The starting design is a 125-residue nanobody modeled against Cryptosporidium profilin, where its three binding loops, CDR1 to CDR3, meet a patch formed by the two ends of the target chain.

Target sequence: MASAWDNLLKEWLIDTKTVCLAGLCSISSHSIYAACSDEGDPWKELIKEDHEVNVTQVDGVSEAPETVNELSTIISAVSEGSSPKGVWVGGKQYRIISVEKGFEQNNINVIFCTRNQGGCFLVDTGNDNVVICVYDETKNQVAGNCKKNALVFAEYLAAQGY

Starting nanobody: DVQLVESGGGLVQPGGSLRLSCAASGRTDSIAVTGWFRQAPGKAREFVVAIDLLGKTYDAVSLEGRFTISRDNAKNTVYLQINSLRPEDTAVYYCASSTRPRGHNAYDEEYYDYWGQGTLVTVSS

Co-folded model of the target and the binder:
């Protein structure tokens, strides 16, 4: 049964048909507290268990496994503007394309990430809350519409102190 | 499912104040909007005030700010403070809740999924 926060994501984001997967997380608690998707189980779609990636070592030749915690990569992206292991959402890797700080003269920070045939926006409301919005180009969703709706929602949260 | 129980009604003098409580139980994490309605004898039930998930309030304009809604999340309880009571405030007051988070429909009875039994407020003439 969906929580009120899950339904907030549904009405503001998923129902626009511009976002296929959405989440809310708290930076300080290091936790996701809401999830919604257009298909499947939102929680399974949004976050996967830790996994390993092979990272080329300083010798330029050897590789060693490093653990990826997906939520940590999301928080690193919004807090630091970078994530050396990539940004991971729902088992998929994204690359950061742009970082916008203080969007529209407020504390809202926007991290735009892309991958083949899709992307995501990570929007820090400035009040410990991060909005996660994923779009899928195979569903005719595009970055511009996803960004617009993610920002509208993040500004709504920020106006209420979230 | 959500269960709502109102309390705090009673007989009061004109000009007095009263605080009604709405205690929620069950799936309280699904509550997005809580509202108060009232029904005077022989009249249709009317919207009084509501509060949404984020704390934004929605007031009936005709009530001149005499009705204040507040929420205590730790107790899963919503309150209605009624000030400067008038005889026309005599009514059964109902608490209602909705799982739908956008409160722009808060004044519409159709958008509330769960209702309490009501508590009677009588303002003596």
């Amino acid at each position: 049964m969906a929580s009120a926060w899950d339904n907030l994501l549904k009405e503001w984001l998923i129902d626009t048909k511009t976002v296929c997967l959405a989440g809310l997380c708290s930076i300080s608690s290091h936790s996701i507290y809401a999830a919604c998707s257009d298909e499947g189980d939102p929680w399974k779609e949004l976050i996967k268990e830790d996994h390993e990636v092979n990272v080329t070592q300083v010798d330029g030749v050897s590789e060693a496994p490093e653990t990826v915690n997906e939520l940590s990569t999301i928080i690193s992206a919004v807090s630091e503007g970078s994530s050396p292991k990539g940004v991971w959402v729902g088992g998929k890797q994204y690359r950061i394309i742009s970082v916008e700080k203080g969007f529209e003269q407020n504390n809202i920070n926007v991290i735009f990430c892309t991958r083949n045939q899709g992307g995501c926006f990570l929007v820090d409301t400035g009040n410990d809350n991060v909005v996660i919005c994923v779009y899928d180009e195979t569903k005719n969703q595009v970055a511009g519409n996803c960004k617009k709706n993610a920002l509208v929602f993040a500004e709504y949260l920020a106006a209420q102190g979230y | 499912d959500v269960q709502l129980v109102e309390s705090g009604g009673g007989l009061v003098q004109p000009g007095g104040s009263l605080r009604l409580s709405c205690a929620a139980s069950g799936r309280t994490d699904s509550i997005a909007v809580t509202g108060w309605f009232r029904q005077a004898p022989g009249k249709a039930r009317e919207f009084v005030v509501a509060i949404d998930l984020l704390g934004k309030t929605y007031d009936a304009v005709s009530l001149e700010g005499r009705f204040t809604i507040s929420r205590d999340n730790a107790k899963n309880t919503v309150y209605l403070q009624i000030n400067s009571l008038r005889p026309e405030d005599t009514a059964v007051y109902y608490c209602a809740s909705s799982t739908r988070p956008r409160g722009h429909n808060a004044y519409d009875e159709e958008y509330y999924d769960y209702w309490g039994q009501g508590t009677l407020v009588t303002v003596s003439s």

Numbering is sequential along each chain and follows no antibody scheme. In CDR1, R27 rests on target M1, and D29 forms a backbone-to-backbone hydrogen bond with target A4. In CDR2, L53 lies against target A4 and W5, while L54 meets target W5, Y156, L157, Q160 and Y162. In CDR3, T99, P101 and R102 follow the target helix bearing N7, L8, E11 and W12.

All structures and effects on binding are computed, and none has been checked by experiment. Each step makes substitutions in the reference, the best design so far, and is compared with it.

## Step 1: positions 29 and 99

Changing D to N at position 29 and T to M at position 99 puts the design far behind in the prediction. The original residues make backbone hydrogen bonds to target A4 and N7, respectively. The variant cannot be placed reliably, leaving the cause unclear, and both substitutions are dropped.

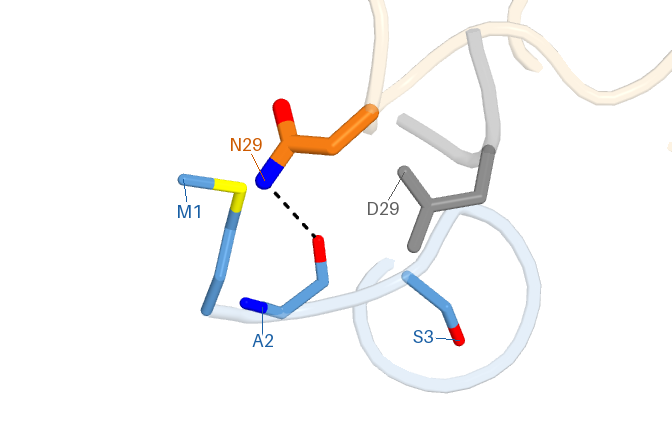
D to N at position 29, with the old side chain gray, the new one orange, and target M1, A2 and S3 blue. The close-ups each come from a single predicted structure, whose polar contacts are dashed; the text counts only contacts that most of the models share.

## Step 2: positions 53 and 101

With L to F at position 53 and P to T at position 101, the design ranks higher and becomes the reference. The larger F53 reaches target L8 as well as A4 and W5. T101 keeps proline's contacts and adds two hydrogen bonds to target E11, consistent with threonine offering a hydroxyl and a backbone NH that proline lacks. Either gain may offset the loss of contact between L54 and target L157.

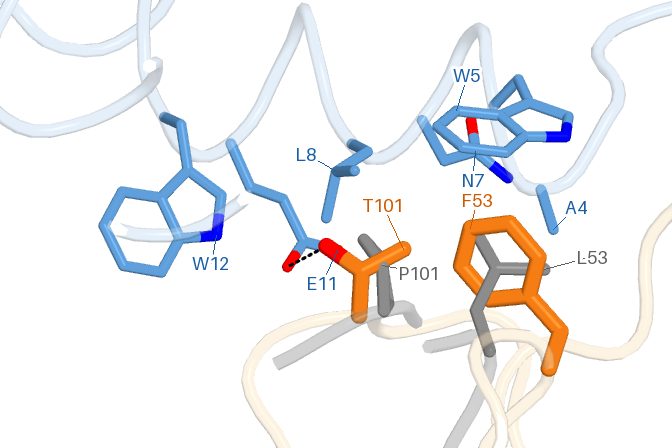
L to F at position 53 and P to T at position 101, beside target A4, W5, L8 and E11.

## Step 3: positions 53 and 102

Reverting F to L at position 53 while changing R to Y at position 102 is computed to be strongly unfavorable. In the reference, which stands, F53 reaches target L8 and R102 engages target E11 and W12. The variant has no dependable placement, so its contacts cannot apportion the loss.

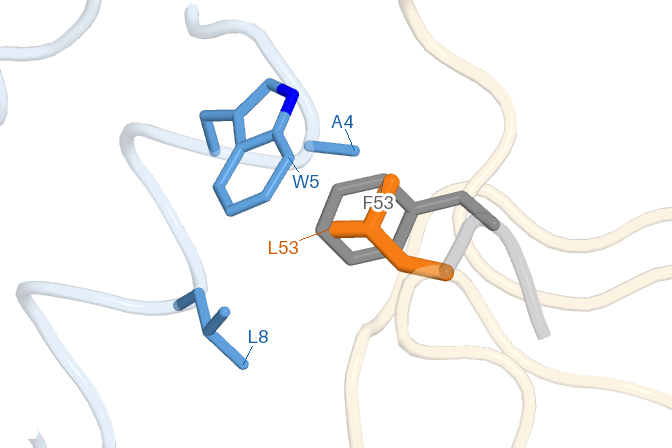
F to L at position 53, beside target A4, W5 and L8.

## Step 4: position 53

The single substitution F to H at position 53 ranks far lower, and F53 stays. The model cannot confidently position this variant, but the more polar histidine ring plausibly suits the hydrophobic surface of target A4, W5 and L8 poorly.

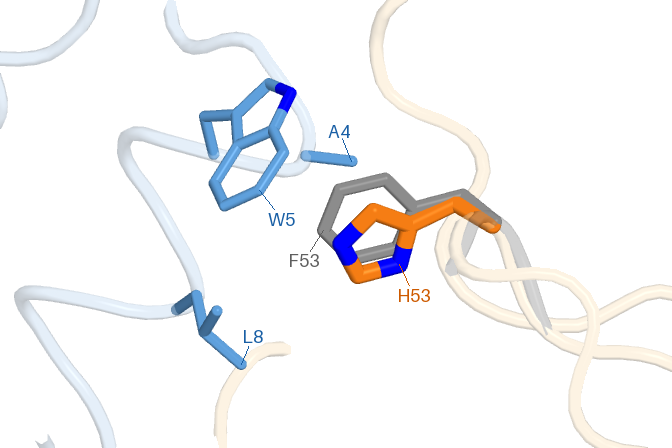
F to H at position 53, laid onto the earlier design's pose beside target A4, W5 and L8.

## Step 5: position 27

R to Y at position 27 comes out ahead in the prediction and is carried forward. Arginine touches only target M1, whereas tyrosine lies against both M1 and A2 and hydrogen-bonds to the M1 backbone. A flat ring tipped with a hydroxyl appears to suit this terminus, which offers nonpolar side chains alongside polar backbone groups.

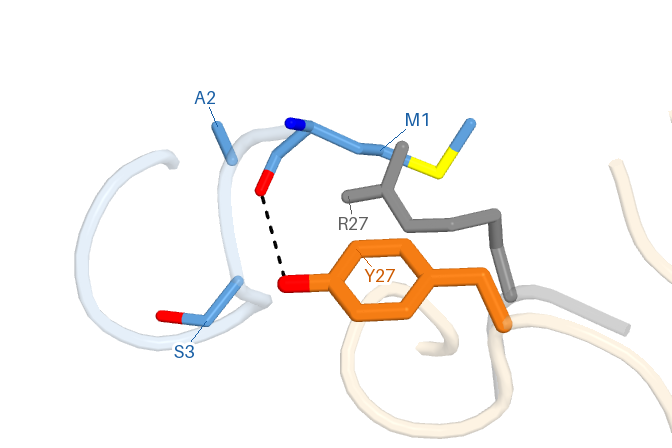
R to Y at position 27, near target M1, A2 and S3.

## Step 6: positions 29 and 101

Together, D to E at position 29 and T to I at position 101 rank far lower and are discarded. E29 preserves the backbone bond to target A4. I101, which has no hydroxyl, loses both bonds to target E11 and touches only L8, while binder R102 loses its hold on target E11 and W12. This points toward position 101, although the substitutions are not tested separately.

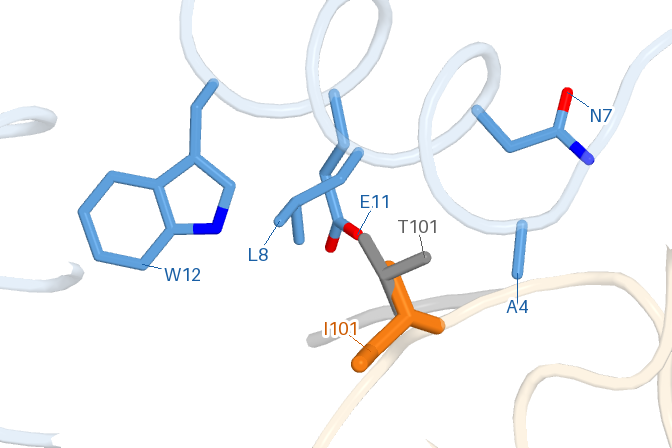
T to I at position 101, beside target N7, L8, E11 and W12.

## Step 7: positions 107 and 111

The pairing of Y to P at position 107 with Y to F at position 111 is computed to be favorable, and both enter the reference. Neither CDR3 position touches the target consistently before or after, so contacts do not explain the gain. An effect on loop shape is possible, since proline restricts the backbone.

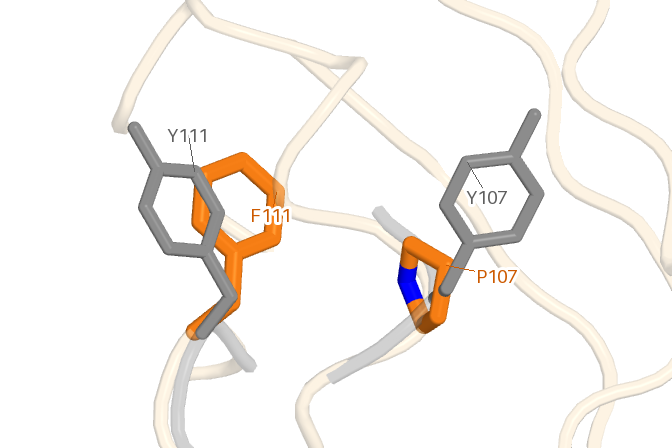
Y to P at position 107 and Y to F at position 111, with no target residue close enough to draw.

## Step 8: position 27

After Y to K at position 27, the design comes out behind in the prediction. Lysine still touches target M1 but gives up the hydrogen bond to its backbone and the contact with A2. As with arginine, a flexible cation seems a poorer match than tyrosine, which is retained. A new contact between binder R100 and target E11 does not make up the difference.

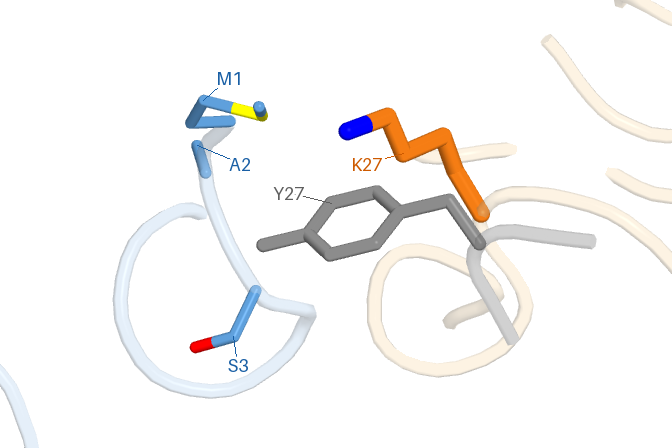
Y to K at position 27, near target M1, A2 and S3.

## Step 9: positions 100 and 105

R to S at position 100 with N to R at position 105 ranks higher, giving a new reference. Where R100 only grazes target E11, serine hydrogen-bonds to it. Binder R102 trades its backbone bond to target E11 for packing against that residue and salt bridges to both E11 and D15, while binder T101 keeps its hydrogen bonds to E11 but loses packing there. The smaller serine may let the loop settle against these acidic residues. Position 105 has no lasting target contact in either form, though its added charge could contribute.

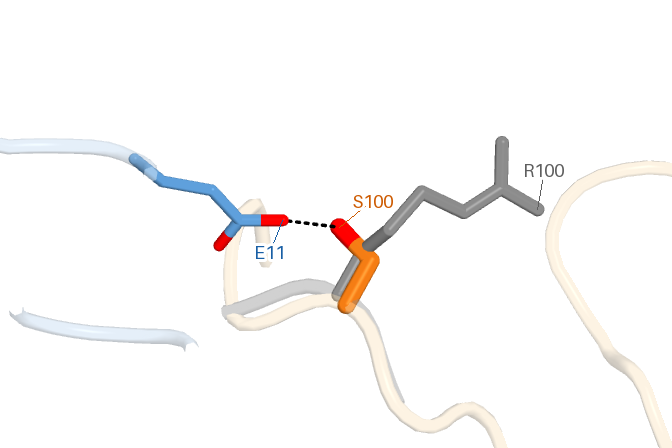
R to S at position 100, beside target E11.

## Step 10: positions 54 and 102

Combining L to W at position 54 with R to Y at position 102 is computed to be unfavorable, and neither is kept. Tryptophan adds contacts with target L8, L157 and Q160 and a hydrogen bond to Y156. Y102 bonds to the backbone of target E11 but, being neutral, forfeits both salt bridges. F53 also loses target L8, and T101 loses target N7, so the wider CDR2 contact may be outweighed by losses elsewhere.

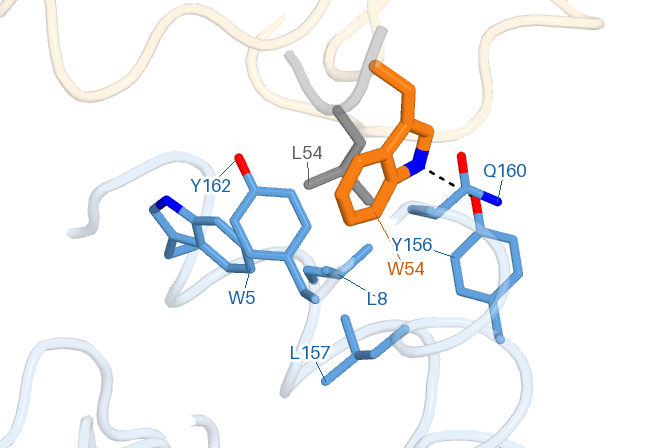
L to W at position 54, among target W5, L8, Y156, L157, Q160 and Y162.

## Step 11: position 30

On its own, S to Y at position 30 falls far behind in the prediction, so serine remains. S30 merely skims target A2, S3 and A4. Y30 presses against target M1 and A2, and binder Y27 loses its hydrogen bond to M1, suggesting that a second ring crowds the terminus.

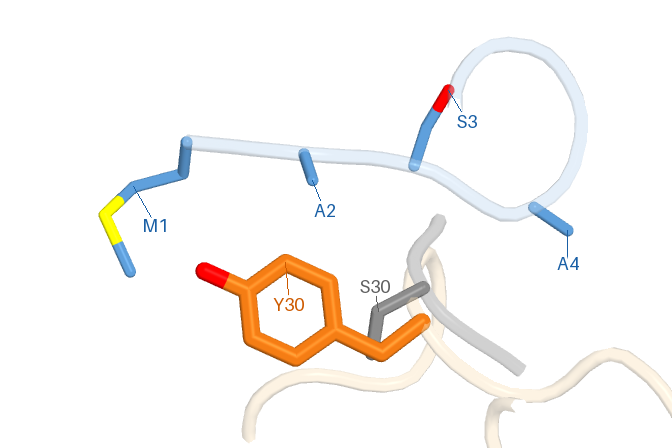
S to Y at position 30, near target M1, A2, S3 and A4.

## Step 12: positions 100 and 101

A variant carrying S to N at position 100 and T to L at position 101 ranks far lower and is set aside. With both hydroxyls gone, neither position bonds to target E11, although leucine still touches N7 and L8. The salt bridge from R102 to target E11 and the backbone bond from T99 to target N7 also disappear, suggesting that these polar contacts depend on one another.

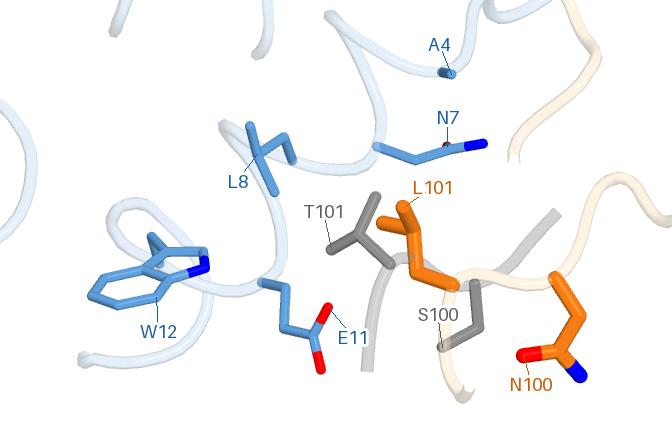
S to N at position 100 and T to L at position 101, beside target N7, L8 and E11.

## Step 13: positions 30 and 54

S to L at position 30 together with L to F at position 54 is computed to be highly unfavorable, leaving the reference unchanged. L30 lies against target M1, A2 and S3, and F54 adds target L8 and Q160. However, Y27 loses all contact with target M1, and F53 loses target L8. Both enlargements appear to displace neighbors, echoing steps 10 and 11.

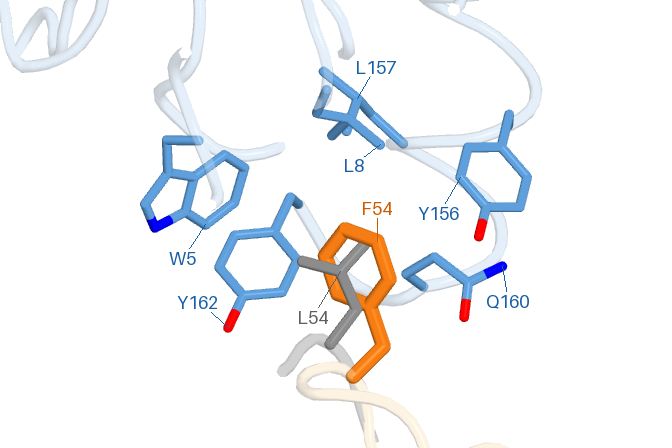
L to F at position 54, among target W5, L8, Y156, Q160 and Y162.

## Step 14: positions 100 and 101

With S to Y at position 100 and T to S at position 101, the design comes out far behind in the prediction and is dropped. Y100 touches target E11 without serine's hydrogen bond. S101 keeps both bonds to target E11 but loses N7 and L8, plausibly for want of threonine's methyl group. Binder R102 also loses its salt bridge to E11.

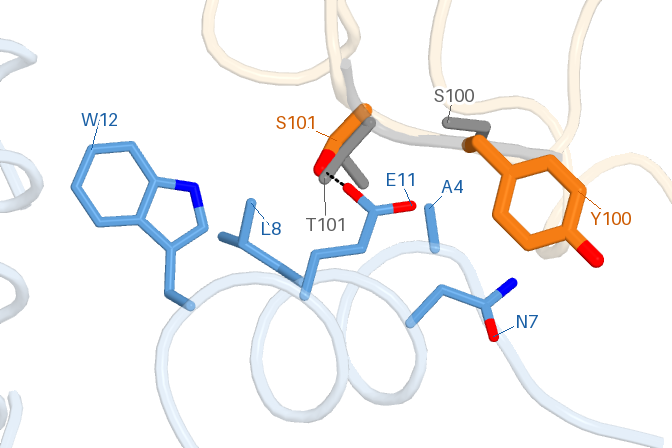
S to Y at position 100 and T to S at position 101, beside target N7, L8 and E11.

## Step 15: position 100

S to L at position 100 ranks lower, and serine is kept. Leucine's side chain cannot hydrogen-bond and only brushes target E11. Although T101 regains packing there, R102 loses its salt bridge to target D15, supporting the inference that serine helps organize this loop.

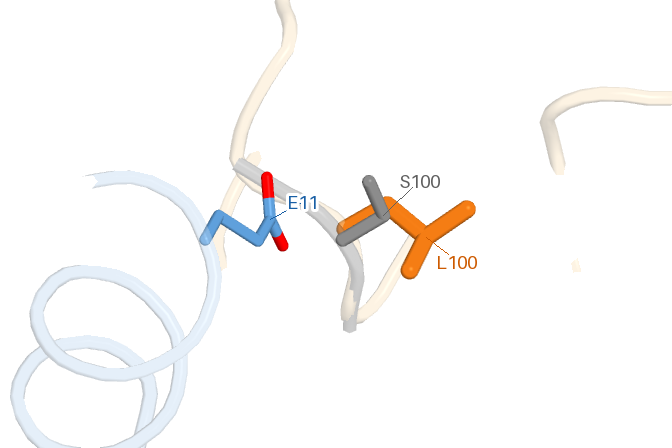
S to L at position 100, beside target E11.

## The resulting design

The best design is the reference established in step 9, which ranks far higher than the start. It carries the substituted residues Y27, F53, S100, T101, R105, P107 and F111, and its interface is predicted with confidence.

Final nanobody: DVQLVESGGGLVQPGGSLRLSCAASGYTDSIAVTGWFRQAPGKAREFVVAIDFLGKTYDAVSLEGRFTISRDNAKNTVYLQINSLRPEDTAVYYCASSTSTRGHRAPDEEFYDYWGQGTLVTVSS

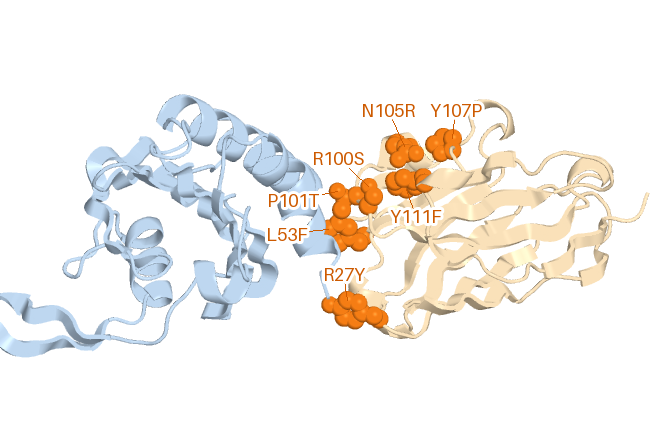
The final complex, with the target pale blue, the binder pale orange, and side chains that differ from the start as orange spheres.

The predictions favor a binder that matches three neighboring surfaces. At the target's N-terminus, they prefer tyrosine at position 27 over arginine or lysine, with a small residue at 30 and the backbone of D29 bonded to target A4. On the hydrophobic patch around target W5, they favor phenylalanine at 53 beside leucine at 54. Along the helix, where the T99 backbone holds target N7, they favor serine at 100 and threonine at 101 bonding to target E11, and arginine at 102 bridging target E11 and D15. The preferences at 54, 101 and 102 rest on paired substitutions and are less certain.

The predictions disfavor histidine at 53, bulk at 30, and loss of the small hydroxyl residues or the positive charge facing target E11. Larger side chains that gain contacts while their neighbors lose established ones repeatedly rank lower.